# Swaps in a minibinder against a Flavobacteriaceae polyketide cyclase family protein

The target is a polyketide cyclase/dehydrase/lipid transport protein from Flavobacteriaceae.

Target sequence: MKKQFIHNIEFQTPASSNSVYDFAKNVERRSEWISIIKKVELLDSPITVGSKFKENTNKGTMILEFTELKPNNKVRYKTIESKGLFADINWDIKETNGKSFVHISFSFQAKGFAKIILPLIFNKIKQGINEDIGILQGLLIS

Starting binder: SLARIRRVRNEGLDILEQYGASDRLIRIFRRAIERLAERHGDEDLTEEEFDAAFIEVLKEAFAESDAEEAAQ

Predicted structure:
Amino acid sequence: MKKQFIHNIEFQTPASSNSVYDFAKNVERRSEWISIIKKVELLDSPITVGSKFKENTNKGTMILEFTELKPNNKVRYKTIESKGLFADINWDIKETNGKSFVHISFSFQAKGFAKIILPLIFNKIKQGINEDIGILQGLLIS
Amino acid sequence: SLARIRRVRNEGLDILEQYGASDRLIRIFRRAIERLAERHGDEDLTEEEFDAAFIEVLKEAFAESDAEEAAQ
């Protein structure tokens, strides 16, 4: 079994579950809140399960694929092509009492020599995600 | 081989830099790569042997870094 490194995020937002779902699905906006991403390009339209998108960073390119889409409830996508680090990102969204409760799971795996590197940097990855989530929350209410 | 070691160095540094690794971790990684090249640069290791050798030199580099900090 390959070891997974997981970081879980939970927050509340006055944004509706519809707005959160649409934002999460609109992966072209990931560059607005994820500090390492310079640009996102949709490879398939319309966005459905199986649709792919490309992310460009300072250090390379990754291809991701949507694996689950449940309106106002769930968005999930995973890395399918990368030099060594692979993510599986899962948004769960619930609306109660006029607020949305959002859970995002960031699951990372590595292939090849990156299996040795990932444990060394995972604390930095978690810190970066925490900072990115702060920006995301601001975008959701703007 | 040196070619594989150089590829691992370049790709490893790219990952470390992208995720904001500390200067200390980058120095540890570079020291480990140098040692790997000295010991195994002209060897045709399997992937398993390469990973084991890399882990070994990383452990040594971490220990050396720890000793340097304790001496300060």

All structures and binding effects here are computed, and none has been tested by experiment.

Step 1. Is D14M+E47V a gain, a loss or neutral for binding? Prediction: a large loss. In the starting binder, Asp14 on helix 1 lies against target Lys59, while Glu47 on helix 3 grazes target Gly112. The variant has no reliable docked position. Losing an acid beside lysine may matter, but the two swaps cannot be separated.

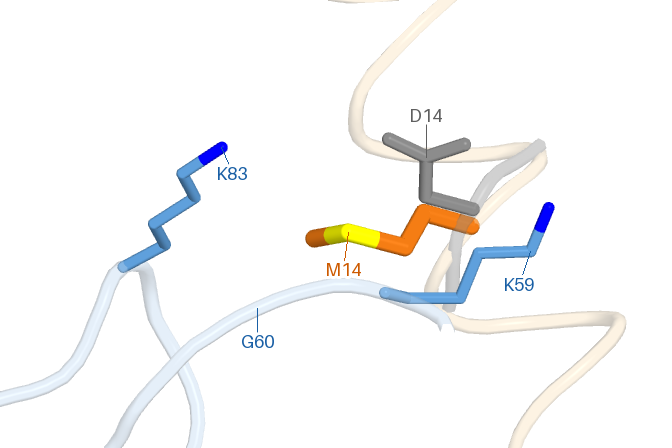
D14M near target Lys59 and Lys83, overlaid on the earlier pose, with the old side chain gray, the new one orange and target residues blue. Each close-up shows one of several predicted models, with close polar atoms joined by dashes; the text counts only contacts that most of the models share.

Step 2. Does Y19F+E47R compromise binding relative to the parent sequence, the best design so far? Prediction: yes, severely. Tyr19 on helix 1 nestles among target Ile36, Leu85, Ile121 and Ile125. Phe19 loses Ile121, Arg47 makes no lasting contact, and binder Gln18 loses its hydrogen bond to target Thr57.

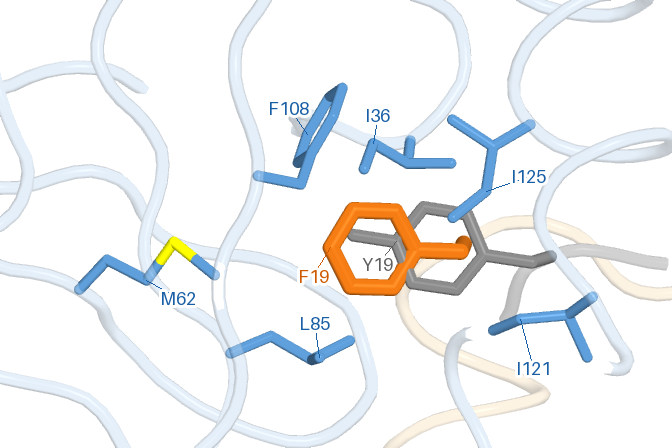
Y19F among target Ile36, Leu85, Ile121 and Ile125.

Step 3. Does Y19F alone improve recognition of the target? Prediction: no, recognition worsens. Phe19 keeps all of tyrosine's hydrophobic partners, but the Gln18 hydrogen bond again disappears. The hydroxyl may help seat this end of the helix. The milder loss suggests that E47R adds to the damage in step 2.

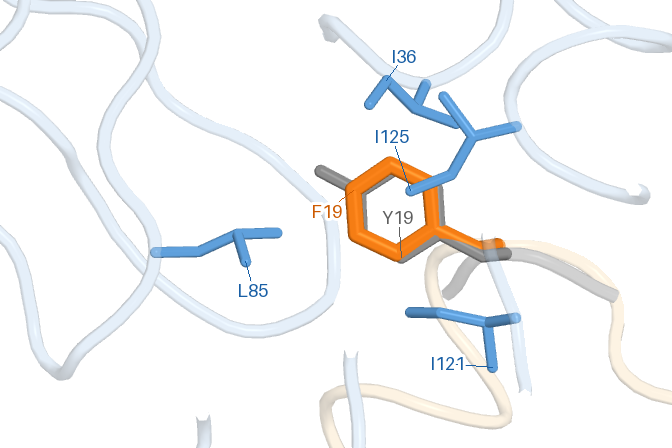
Y19F with target Ile36, Leu85, Ile121 and Ile125.

Step 4. Is the D14P variant a stronger binder than the parent sequence, or a weaker one? Prediction: a much weaker one. Asp14's contact with target Lys59 gives way to an uncertain binding mode. Proline removes the charge and cannot donate a backbone hydrogen bond, so it probably also distorts helix 1.

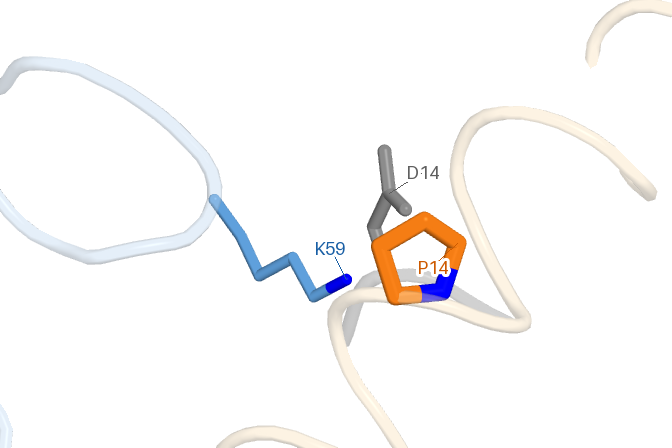
D14P beside target Lys59, overlaid on the earlier pose.

Step 5. What does G12R+F54W do to binding? Prediction: it greatly impairs it. Gly12 on helix 1 brushes target Phe113, and Phe54 on helix 3 rests on target Ile116. With both enlarged, no convincing complex forms. Crowding is plausible, though neither swap can be singled out.

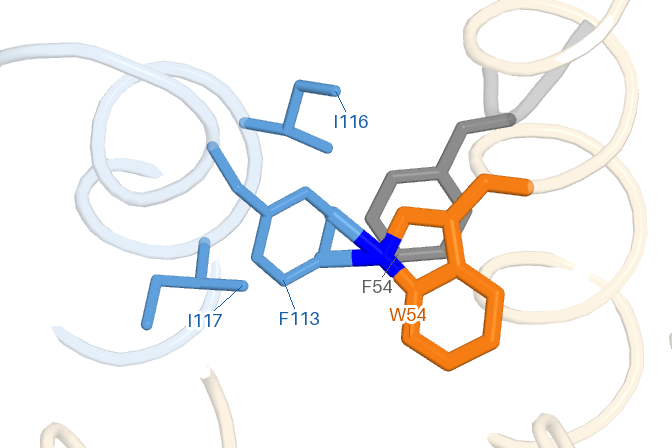
F54W near target Phe113, Ile116 and Ile117.

Step 6. Does Q18M count as a gain, a loss or neutral? Prediction: a gain in binding. Gln18 on helix 1 touches target Ile36, Thr57 and Lys59. Met18 keeps Ile36 and Lys59 but gives up Thr57 and its hydrogen bond, while binder Ile15 leaves target Phe113. A nonpolar side chain apparently suits Ile36 and the lysine's hydrocarbon stem well enough to outweigh these losses. Q18M enters the parent sequence.

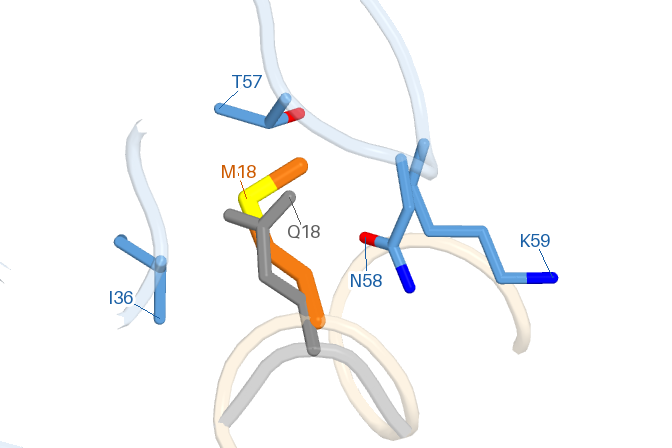
Q18M beside target Ile36, Thr57 and Lys59.

Step 7. Is binding compromised by I28R? Prediction: yes, badly. Neither isoleucine nor arginine at this helix 2 position touches the target consistently, so the contacts offer no explanation. The charge might disturb the binder's own packing.

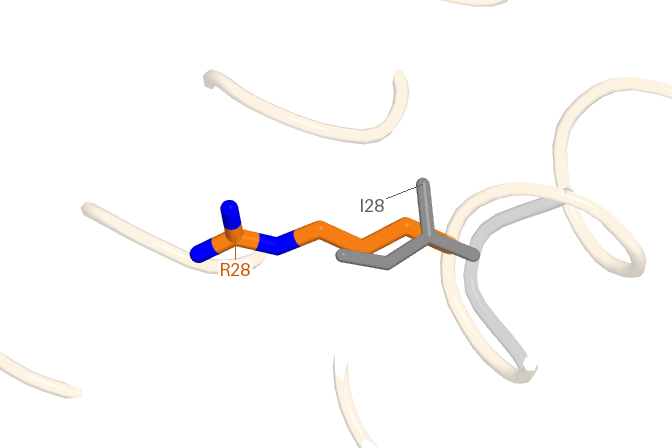
I28R, with no target residue close enough to draw.

Step 8. Does A37K+A63P confer better recognition? Prediction: no, far poorer recognition. These sites, on helices 2 and 3, lie off the interface before and after. Elsewhere, target Ile116 trades binder Asp51 for Leu58, and binder Ile15 regains target Phe113. Proline may bend helix 3, but its effect is not isolated.

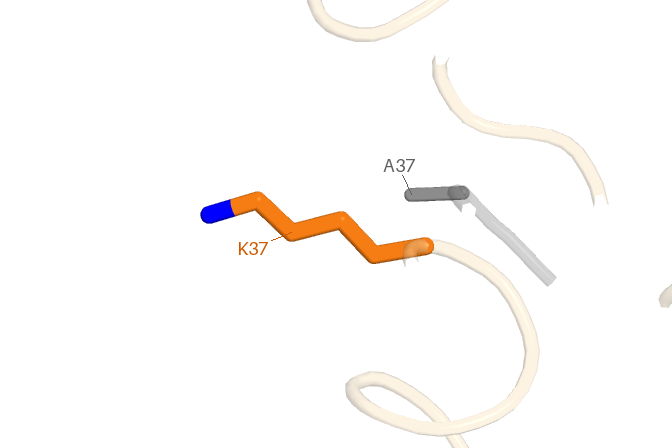
A37K, with no target residue within drawing range.

Step 9. Which describes the E11R+Y19E variant, stronger or weaker? Prediction: a far weaker binder. Glu11 on helix 1 leans on target Phe113, and Tyr19 fills its hydrophobic patch. The variant finds no dependable placement. Burying a carboxylate in that patch is probably costly, although the charge reversal at 11 may contribute.

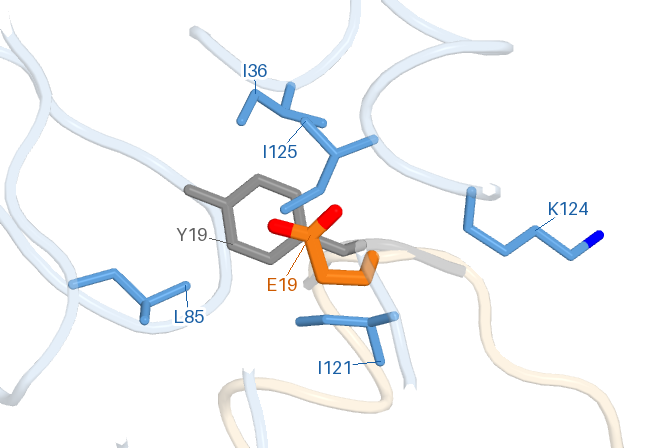
Y19E near target Ile36, Leu85, Ile121 and Ile125, overlaid on the earlier pose.

Step 10. How does I15V+Y19D affect binding? Prediction: it impairs it severely. Valine shortens Ile15, a helix 1 contact for target Leu85, and aspartate puts another acid in place of Tyr19's ring. Docking is again uncertain. The result fits a dislike of charge at 19, without proving it.

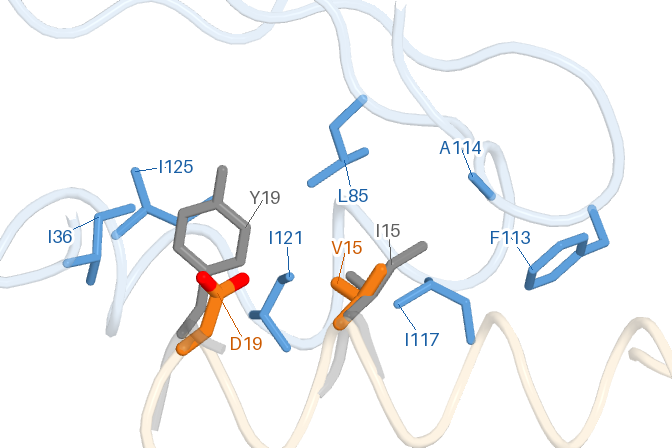
I15V+Y19D near target Ile36, Leu85, Ile117 and Ile121, overlaid on the earlier pose.

Step 11. Gain, loss or neutral: where does L58Y fall? Prediction: a large loss of binding. Leu58 on helix 3 skims target Ile116, whereas Tyr58 reaches target Leu120, which loses binder Phe62. Target Phe113 exchanges binder Glu11 for Phe29 and Phe54, and binder Ile15 meets target Ile117. The bulky ring seems to force a less favorable fit despite the new contacts.

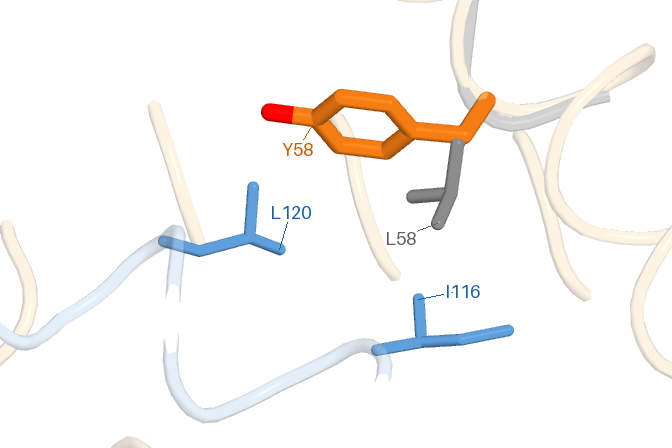
L58Y beside target Ile116 and Leu120.

Step 12. Does E17Y compromise binding? Prediction: yes, it does. Glu17 on helix 1 lies along target Lys59 and forms a salt bridge with it. Tyr17 only grazes the lysine, so the lost charge pair is the likely cause.

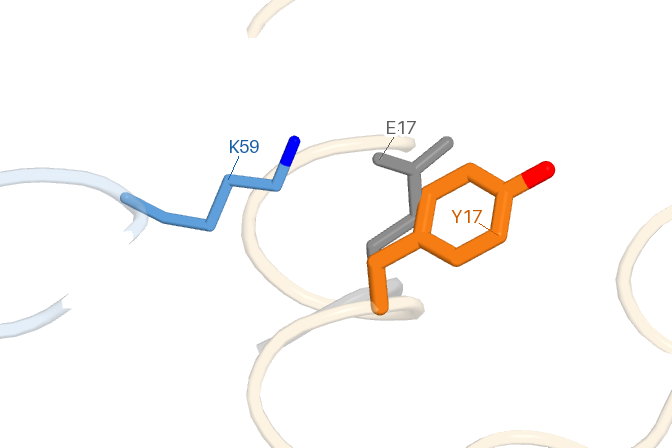
E17Y beside target Lys59.

Step 13. Does recognition improve with M18L+F54L? Prediction: yes, it improves. Leu18 keeps target Ile36 and Lys59 and recovers contact with Thr57. Leu54 holds target Ile116 as phenylalanine did, and binder Leu16 now meets target Ile117. Compact aliphatic side chains may fit more snugly, though the credit belongs to the pair. Both swaps are carried forward.

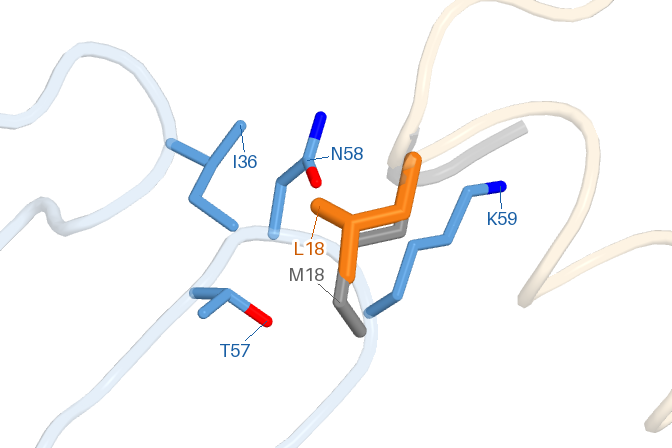
M18L beside target Ile36, Thr57 and Lys59.

Step 14. Is the L16V+D51E variant stronger or weaker than this parent sequence? Prediction: much weaker. On helix 1, Val16 only brushes target Ile117 and Ile121, where leucine sat firmly on Ile117. On helix 3, Glu51 retains aspartate's contact with target Ile116. Binder Asp14 shifts its salt bridge from target Lys59 to Lys83, binder Ile15 gains target Leu85, and binder Leu25 loses target Leu120. Together the swaps appear to unsettle the fit.

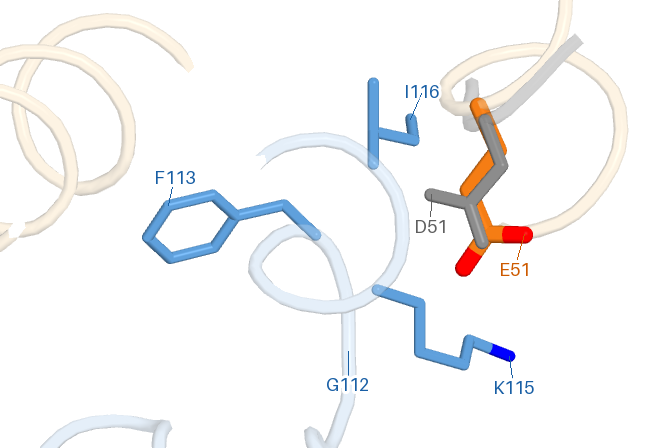
D51E near target Gly112, Lys115 and Ile116.

Step 15. What happens to binding with L18E? Prediction: it is greatly impaired. Leu18's seat against target Ile36, Thr57 and Lys59 is replaced by no trustworthy arrangement. Despite the nearby lysine, the glutamine, methionine and glutamate results suggest that this site favors hydrophobic packing.

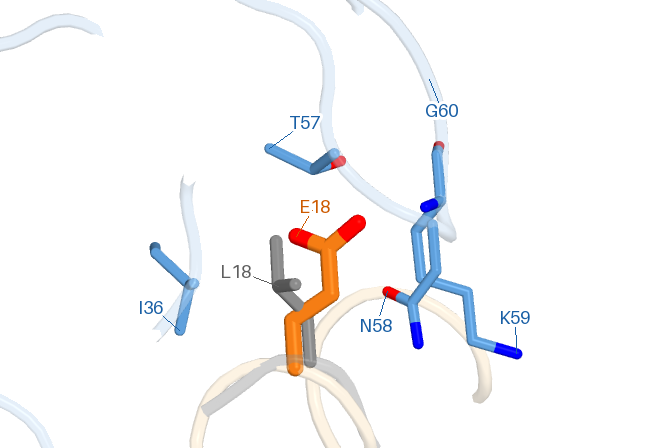
L18E near target Ile36, Thr57 and Lys59, overlaid on the earlier pose.

Step 16. Should D14E be labelled a gain, a loss or neutral? Prediction: a loss of binding. Asp14 forms a salt bridge with target Lys59. Glu14 still touches that lysine but pairs with target Lys83 instead. The charge is unchanged, so reach and partner seem to matter.

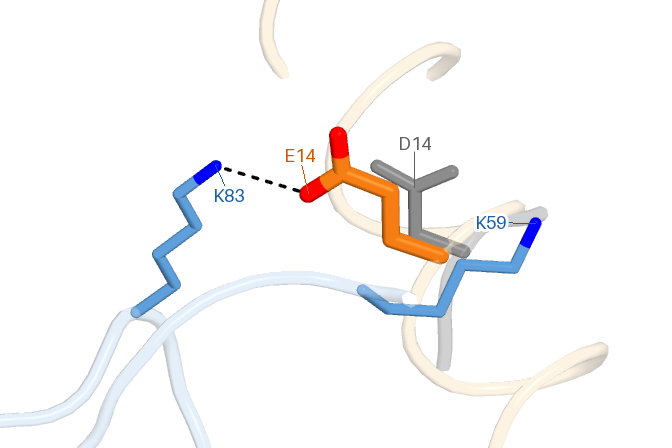
D14E with target Lys59 and Lys83.

Step 17. Does V8I compromise binding relative to the parent sequence? Prediction: yes, binding suffers. Both side chains at this helix 1 position rest on target Phe113, so the contacts leave the loss unexplained. The extra carbon may fit poorly.

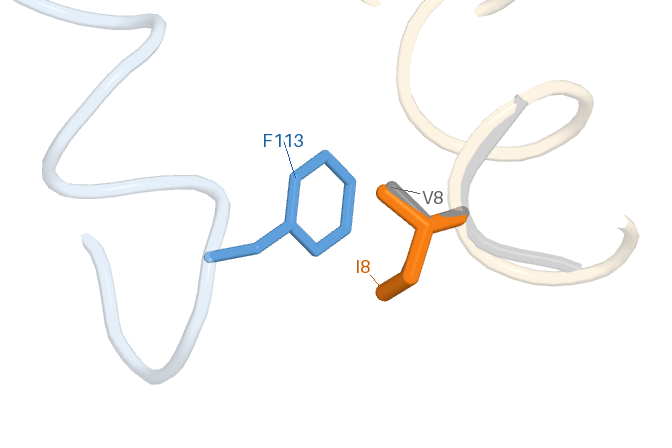
V8I beside target Phe113.

Step 18. Is the target better recognized with A21P? Prediction: no, recognition is far worse. Ala21, in the loop after helix 1, lightly touches target Ile121, and proline loses that contact. Binder Leu25 leaves target Leu120, while binder Asp14 gains a salt bridge to target Lys83. A stiffened loop may misplace helix 2.

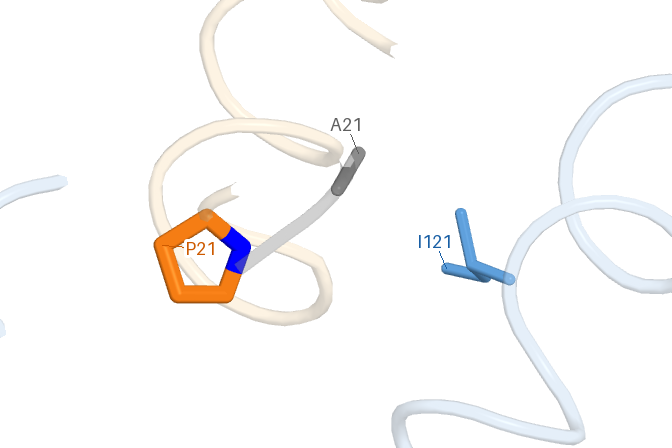
A21P near target Ile121.

Step 19. Does D14S make a stronger binder or a weaker one? Prediction: a much weaker one. Ser14 still touches target Lys59 but cannot form aspartate's salt bridge. Since glutamate costs less than serine or proline, negative charge appears important here, with aspartate's length fitting best.

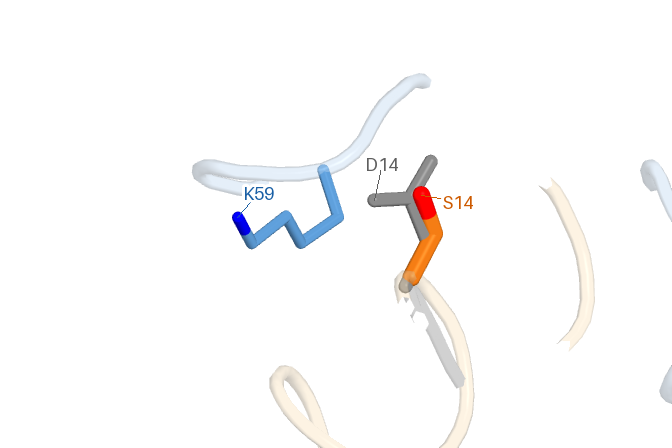
D14S beside target Lys59.

The best design overall comes from step 13 and carries Q18L+F54L relative to the start. It has a confidently modelled interface and is predicted to bind far better than the starting binder.

Final binder: SLARIRRVRNEGLDILELYGASDRLIRIFRRAIERLAERHGDEDLTEEEFDAALIEVLKEAFAESDAEEAAQ

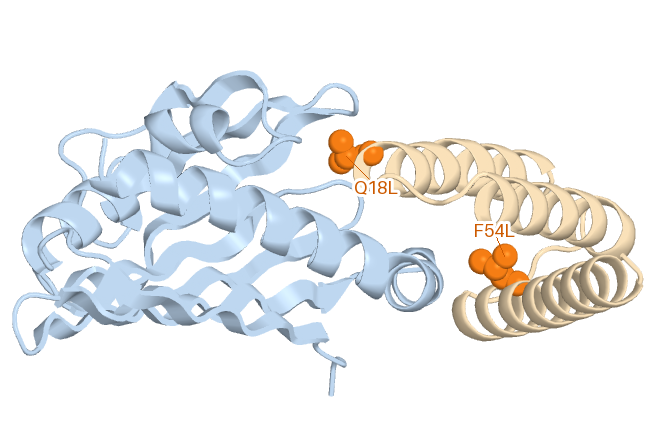
The final complex, with the target pale blue, the binder pale orange and side chains that differ from the start as orange spheres.

What does this target want from a binder? The predictions favor a helix 1 that combines hydrophobic packing with well-placed acids. Tyr19 fills the patch formed by target Ile36, Leu85, Ile121 and Ile125, and Leu18 lies against target Ile36, Thr57 and Lys59. Binder Asp14 and Glu17 both pair with that lysine. Val8 and Glu11 cover target Phe113, while Ile15 meets target Gly84.

The favored design also covers the target's hydrophobic helix with mostly nonpolar side chains. Binder Leu16 and Phe29 meet target Ile117, Leu25 and Phe62 meet target Leu120, and Asp51, Leu54 and Ile55 surround target Ile116.

The predictions argue against removing the acids at binder positions 14 and 17, placing an acid at 18 or probably 19, dropping Tyr19's hydroxyl, and adding bulk at 8 or 58. They also disfavor proline at 14 or 21 and arginine at 28, even though that last position makes no steady contact with the target.